# Mutating a minibinder against an Actinomyces histidine kinase

The target was a histidine kinase from Actinomyces graevenitzii, possibly just one domain of it.

Target sequence: MSEKAVDSIDLGSWARFTPSLVSFLSNDVDAGARLVFYVGQPLLEPDTQLTAPGLANKLLRRKAKISSDKPGIAVLVDQTQGALSYTALAPRVDGLEQLLLGPAHVMQLALLGWDAQPNALTFKTTDAAKLAEIITRSLLEVFKVSHPADLGLDLA

Starting binder: SVPLSEEEKARAKRLAQALRPYFPSDEELKNFLRESIRKYAPNNAFHGAPIRRTLKEAMRMEAEAAAQ

Computed backbone of the complex, before any changes:
């Protein structure tokens, strides 16, 4: 069921991707949904530090090896005062709040409008069109995904 | 000439803080910020000035933190 809903996002070109994503975010998601756009290239640079205290560090090292080949932008859908709200998260180590980005990626995302914080880059909005535009530009201009068919999509 | 809003100042501070761990010294961070202004905020009056001000404020905040 959820894979059929994600199939409504048009991967035929970037020009078709953005409007279809706006429609999907507006009409086809519910609060609690999590959508992930997996990029096909590793993003982690050798000098990127992975930090977490205590037990989380042990899990992070194992999960970082598992997830480092499939970084992605996640979108979390919530509900505020009866309307949907969206939080986009930059690629992180799976299940942990650690950036999977080098400093050039952090800077480029910040210049596009992402809010850069220690160990997190986020973009929060209630505007599906603004979100779809930011996601498209991030994937194309920062992560250099030349065609949306190269993305992996997952909806939970 | 337009002053940064409190939101823009806070965003600049968060950006500097997020970038700090990647660099072993304040000078390397400042060099990265300076090159980022040149590379990603072209000399365009309509698009470059707000970005340049944000990055310059981030550099100023790093200088204040280092000076104690």
């Amino acid at each position: 069921m959820s894979e059929k809903a994600v199939d409504s996002i048009d991967l035929g070109s970037w020009a078709r991707f953005t409007p279809s994503l706006v429609s999907f975010l507006s009409n086809d998601v519910d609060a609690g949904a999590r959508l992930v756009f997996y990029v096909g290239q590793p993003l982690l640079e050798p000098d990127t530090q992975l930090t977490a205290p205590g037990l989380a560090n042990k899990l992070l090292r194992r999960k970082a090896k598992i997830s480092s080949d499939k970084p992605g932008i996640a979108v979390l859908v919530d509900q505020t005062q009866g309307a949907l709200s969206y939080t986009a998260l930059a690629p992180r180590v799976d299940g942990l709040e650690q950036l999977l980005l080098g400093p050039a990626h952090v800077m480029q995302l910040a210049l596009l409008g992402w809010d850069a914080q220690p160990n997190a880059l986020t973009f929060k909005t209630t505007d599906a069109a603004k979100l779809a535009e930011i996601i498209t530009r991030s994937l194309l201009e920062v992560f250099k995904v030349s065609h949306p068919a190269d993305l992996g999509l997952d909806l939970a | 000439s337009v002053p940064l809003s409190e939101e823009e100042k806070a965003r600049a501070k968060r950006l500097a803080q997020a970038l700090r761990p990647y660099f072993p010294s304040d000078e390397e961070l400042k060099n990265f910020l300076r090159e980022s202004i040149r590379k990603y905020a072209p000399n365009n009056a309509f698009h470059g000035a707000p970005i340049r001000r944000t990055l310059k404020e981030a550099m100023r905040m790093e200088a204040e933190a280092a000076a104690q």

All structures and binding effects here are computed predictions that would need confirming by experiment.

## Step 1: L19→E

L19, in the binder's first helix, packed against target P103 and V106. The L19→E variant's predicted affinity sank far below that of the template (the best design so far, here the starting binder). No reliable binding pose emerged, probably because a carboxylate is costly to bury against nonpolar side chains.

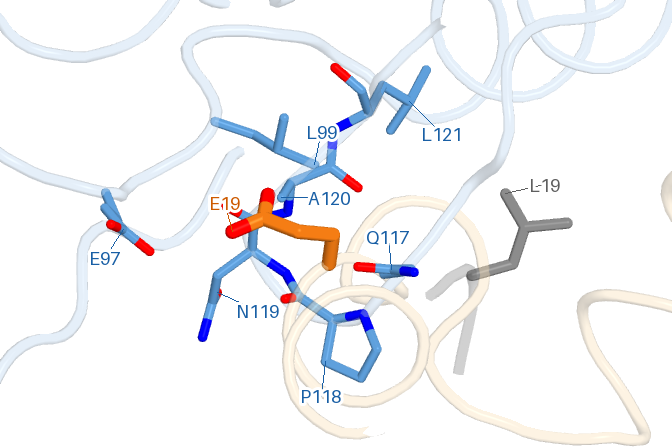
L19→E laid onto the earlier pose near target L99, Q117 and L121, with the old side chain gray, the new one orange and target residues blue. Dashes in these pictures mark polar contacts in a single prediction; only those that persist from model to model count as bonds in the text.

## Step 2: F32→W

F32, in the binder's second helix, touched target P103 and M107. Introducing F32→W improved the predicted affinity, and this variant became the template. Tryptophan kept those contacts and reached A104, so its larger ring likely covered the hydrophobic patch better. Elsewhere, binder Y22 gained a hydrogen bond to target R92, while binder L15 lost touch with M107.

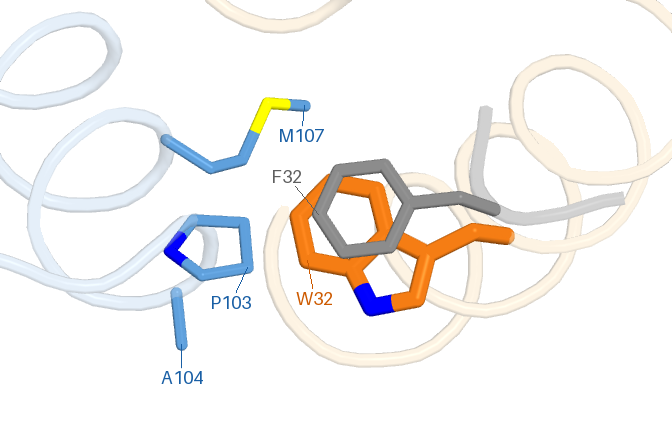
F32→W with target P103, A104 and M107, the old binder laid onto the new pose.

## Step 3: R11→K

Binder R11, in the first helix, hydrogen-bonded to the backbone of target A110. With R11→K, the computed verdict for binding was no change, so arginine stayed. Lysine bonded to the target's G113 backbone instead and touched D115, apparently an even trade.

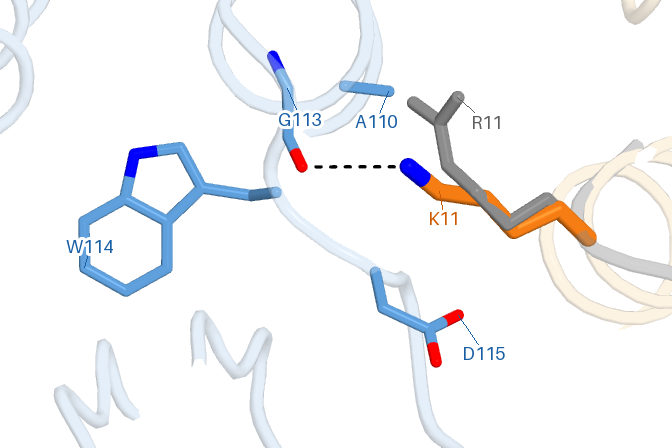
R11→K with target A110, G113 and D115.

## Step 4: R11→Y

R11→Y replaced the same arginine, the binder's link to the target's A110 backbone. This variant's modelled affinity fell below the template's. Tyrosine still made that hydrogen bond, so the contacts did not explain the drop. A bulky, rigid ring may fit poorly here.

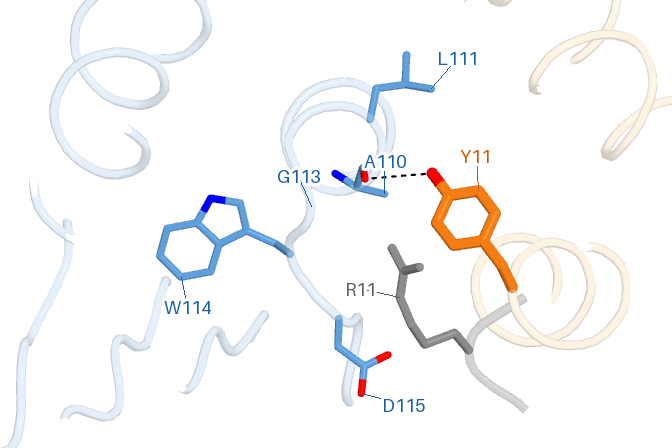
R11→Y with target A110, L111 and D115.

## Step 5: H47→Y

H47, in the binder's third helix, rested on target L111 and hydrogen-bonded to its backbone. Introducing H47→Y conserved the predicted affinity, and the template was unchanged. Tyrosine made no lasting target contact, suggesting that the histidine contributed little, although binder P21 also picked up target P53.

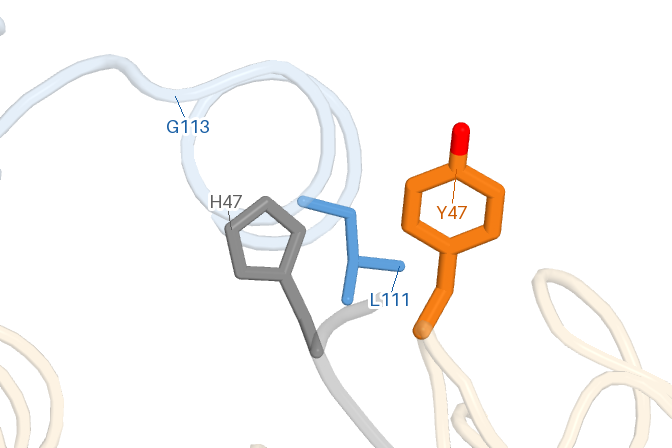
H47→Y with target L111 and G113.

## Step 6: P24→N

P24, in a binder loop, only grazed target T51. For P24→N, the prediction was no change in binding, so proline stayed. Asparagine found no stable partner, as might be expected at the rim of an interface.

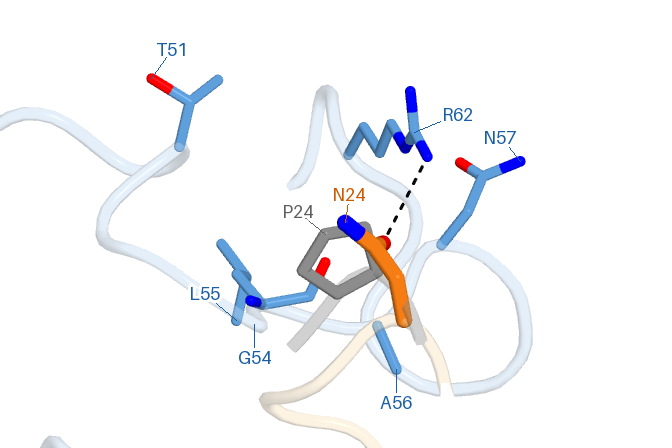
P24→N with target T51, G54 and L55.

## Step 7: A18→F

A18, in the binder's first helix, hydrogen-bonded through its backbone to target R92. The A18→F variant's predicted affinity stayed level with the template's, and it was not adopted.

Phenylalanine kept the backbone bond and packed against target R92, V106, A116, Q117, A120 and L121. Binder P21 and A41 gained contacts too, but Y22 lost its hydrogen bond to R92, which may have offset the extra packing.

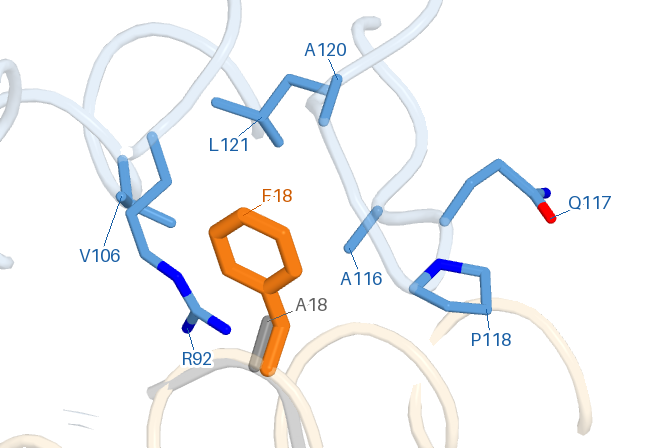
A18→F with target R92, V106, A116 and L121.

## Step 8: A18→Y

A18→Y put tyrosine at the same binder position, where the backbone bonded to target R92. It compromised the computed affinity.

The ring touched target R92 and V106, but the backbone bond disappeared and the binder shifted. Despite some new contacts elsewhere, binder L19 left V106, and Y22 stopped packing on R92 and L99. Since phenylalanine was tolerated, the added hydroxyl was probably what the site could not accommodate.

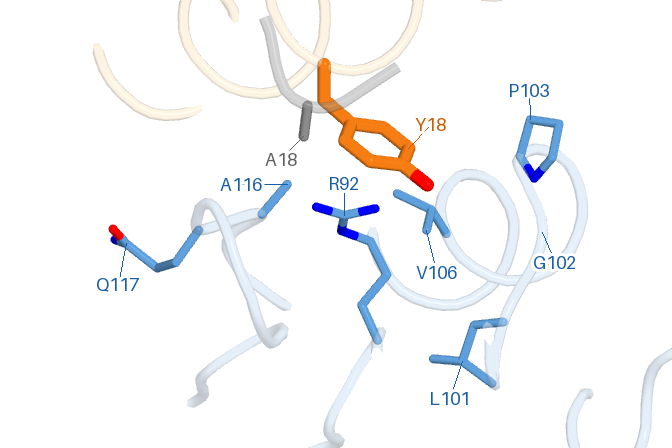
A18→Y with target R92, V106 and A116.

## Step 9: L19→Q

L19→Q swapped the binder leucine lying on target P103 and V106 for a neutral amide. The modelled verdict was a large impairment of binding, with no trustworthy pose. Together with step 1, this suggested that the site disfavors polar side chains whether charged or not.

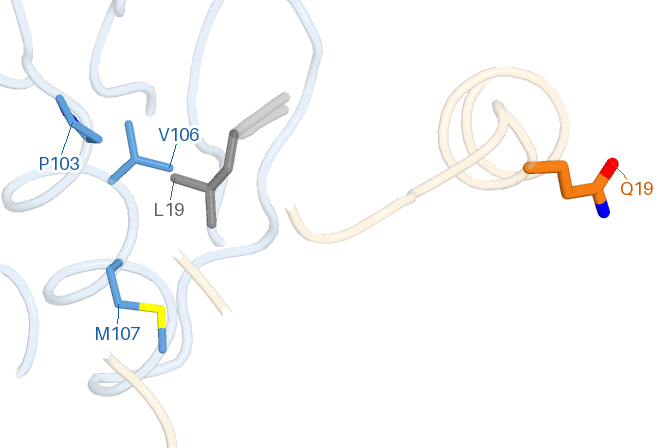
L19→Q laid onto the earlier pose, with target P103, V106 and M107.

## Step 10: Y22→R

Y22, in the binder's first helix, packed against target R92, L99, G102, P103 and V106, and hydrogen-bonded to R92 and the L101 backbone. The Y22→R variant's predicted affinity dropped below the template's.

Arginine kept only the L101 bond, and binder A18 lost its bond to R92. The ring's packing likely mattered, and a positive charge near R92 may have added repulsion.

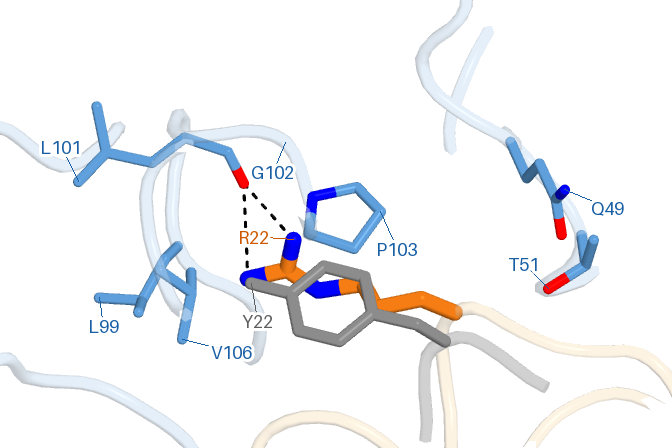
Y22→R with target L99, L101, P103 and V106.

## Step 11: P50→F

P50, in the binder's third helix, had no consistent target contact. Introducing P50→F greatly improved the predicted affinity, making F32→W/P50→F the template.

Phenylalanine packed onto target A110 and L111. The pose shifted, bringing binder R11 against target G113 and D115, and binder R14 against D115. Covering more hydrophobic surface was the likely benefit, though removing proline from a helix may also have helped.

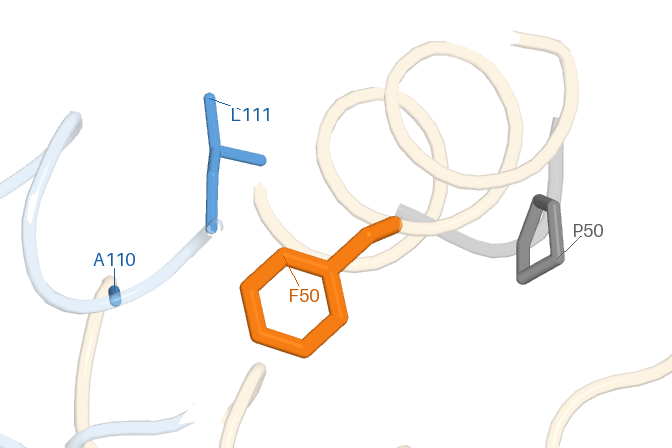
P50→F with target A110 and L111, the old binder laid onto the new pose.

## Step 12: R11→F

Binder R11 now touched target G113 and D115 as well as bonding to the A110 backbone. With R11→F, the computed verdict was severely impaired binding.

Phenylalanine packed on target A110 and L111 in place of those interactions, and binder Y40 lost its hydrogen bond to target Q108. Like tyrosine, it may have been too bulky and hydrophobic for a spot lined by backbone groups and an aspartate.

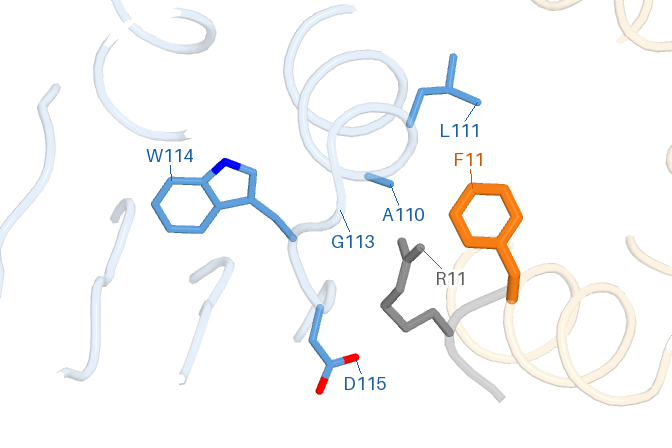
R11→F with target A110, L111, G113 and D115.

## Step 13: L15→K

In the current template, first-helix residue L15 lay against target M107 and A110. The L15→K variant's predicted affinity fell far below the template's. No convincing pose was found, most likely because lysine put a charge into a hydrophobic contact.

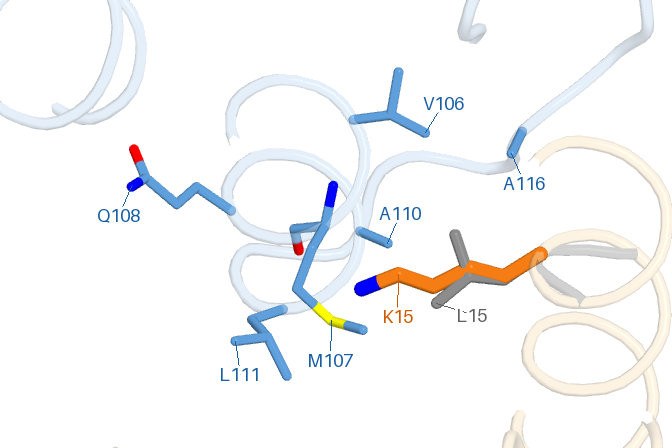
L15→K laid onto the earlier pose, with target V106, M107 and A110.

## Step 14: R11→K

R11→K was tried again, now that the binder's arginine contacted target A110, G113 and D115. It preserved the modelled affinity and was not carried forward. Lysine again bonded to the G113 backbone and touched D115, so either flexible, positive side chain seemed to serve.

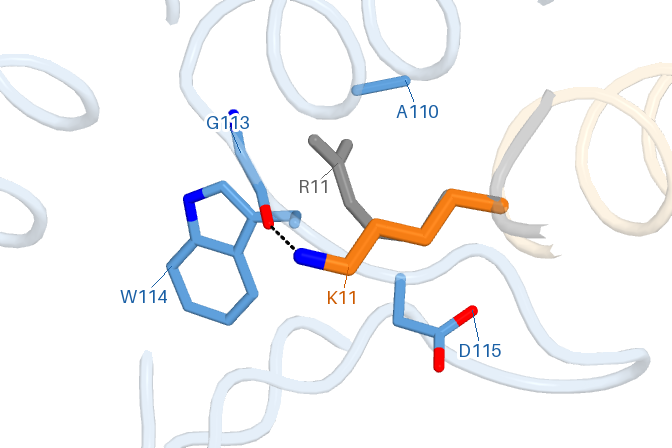
R11→K with target A110, G113 and D115.

## Step 15: H47→Q

Binder H47 by now simply packed on target L111. For H47→Q, the predicted verdict was unchanged binding, and histidine stayed. Glutamine made the same contact, consistent with an undemanding position.

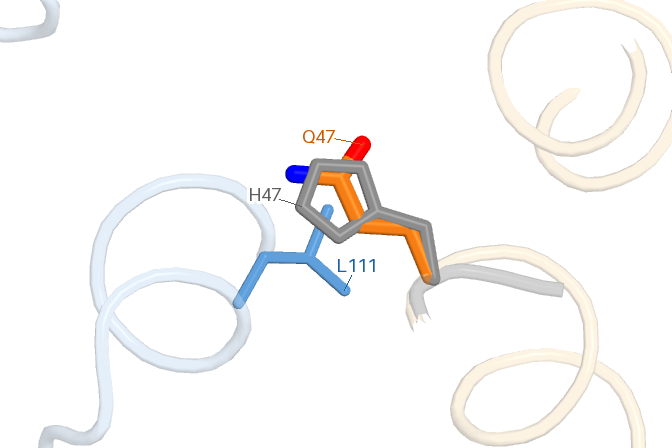
H47→Q with target L111.

## Step 16: R11→H

R11→H shortened the binder side chain that reached target A110, G113 and D115. This variant's computed affinity matched the template's, so arginine remained. Histidine touched only D115, implying that a backbone hydrogen bond was dispensable. Being smaller and more polar than phenylalanine or tyrosine may explain why this ring was tolerated.

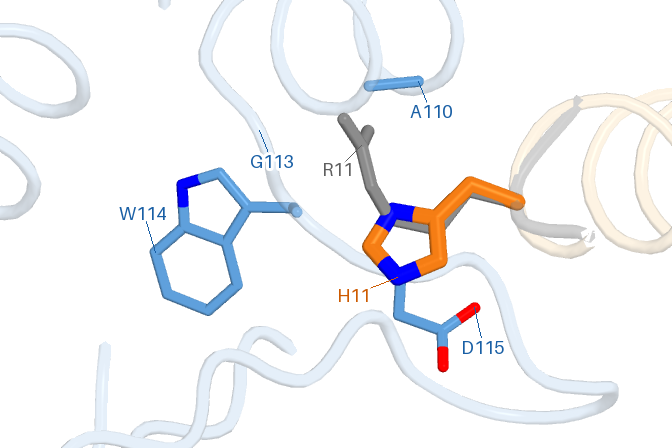
R11→H with target A110, G113 and D115.

## Step 17: L15→I

L15→I exchanged the binder leucine on target M107 and A110 for its branched isomer. It conserved the predicted affinity, leaving the template as it was. Isoleucine kept A110 but lost M107, so hydrophobic character apparently mattered more than exact shape.

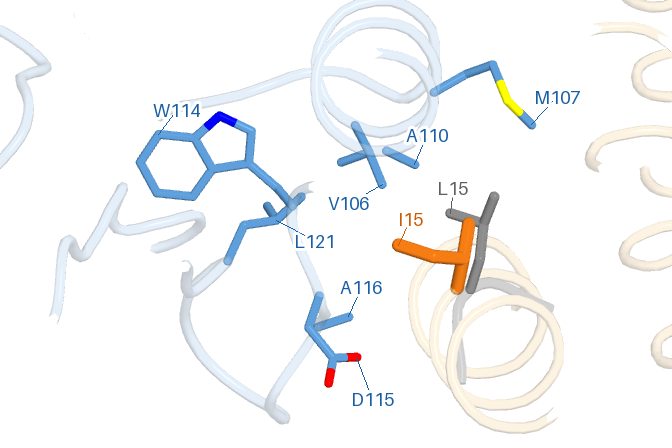
L15→I with target V106, M107 and A110.

## The best design

The best design was F32→W/P50→F, with a confidently modelled interface and predicted binding far better than that of the starting binder.

Final binder: SVPLSEEEKARAKRLAQALRPYFPSDEELKNWLRESIRKYAPNNAFHGAFIRRTLKEAMRMEAEAAAQ

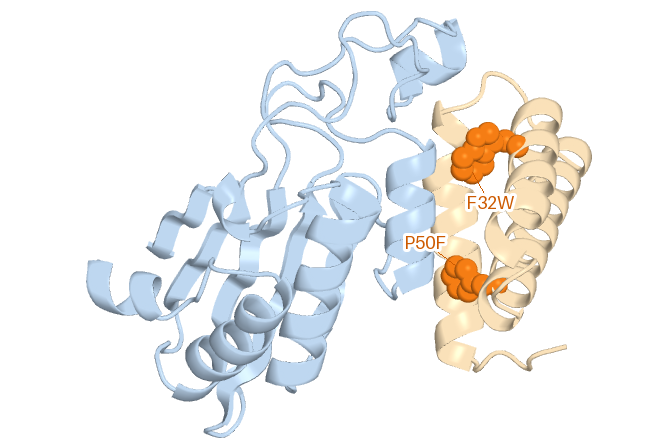
The final complex, with the target pale blue, the binder pale orange and the mutated side chains as orange spheres.

## What this target wants

The predictions favored hydrophobic coverage of the target helix from P103 to L111. On the binder, that meant leucine at 19, leucine or isoleucine at 15, tryptophan at 32 and, for the largest gain, phenylalanine at 50. Y22 supplied both ring packing and hydrogen bonds to the neighboring target loops. Binder R14 formed a salt bridge with target D115, and Y40 and I51 packed on M107 and L111, but these were never varied.

Binder position 11 accepted arginine, lysine or histidine, and positions 24 and 47 tolerated the substitutions tried. Phenylalanine at 18 added contacts without any predicted gain. The changes to avoid, on these predictions, were polar side chains at 19, a charge at 15, phenylalanine or tyrosine at 11, tyrosine at 18 and arginine at 22.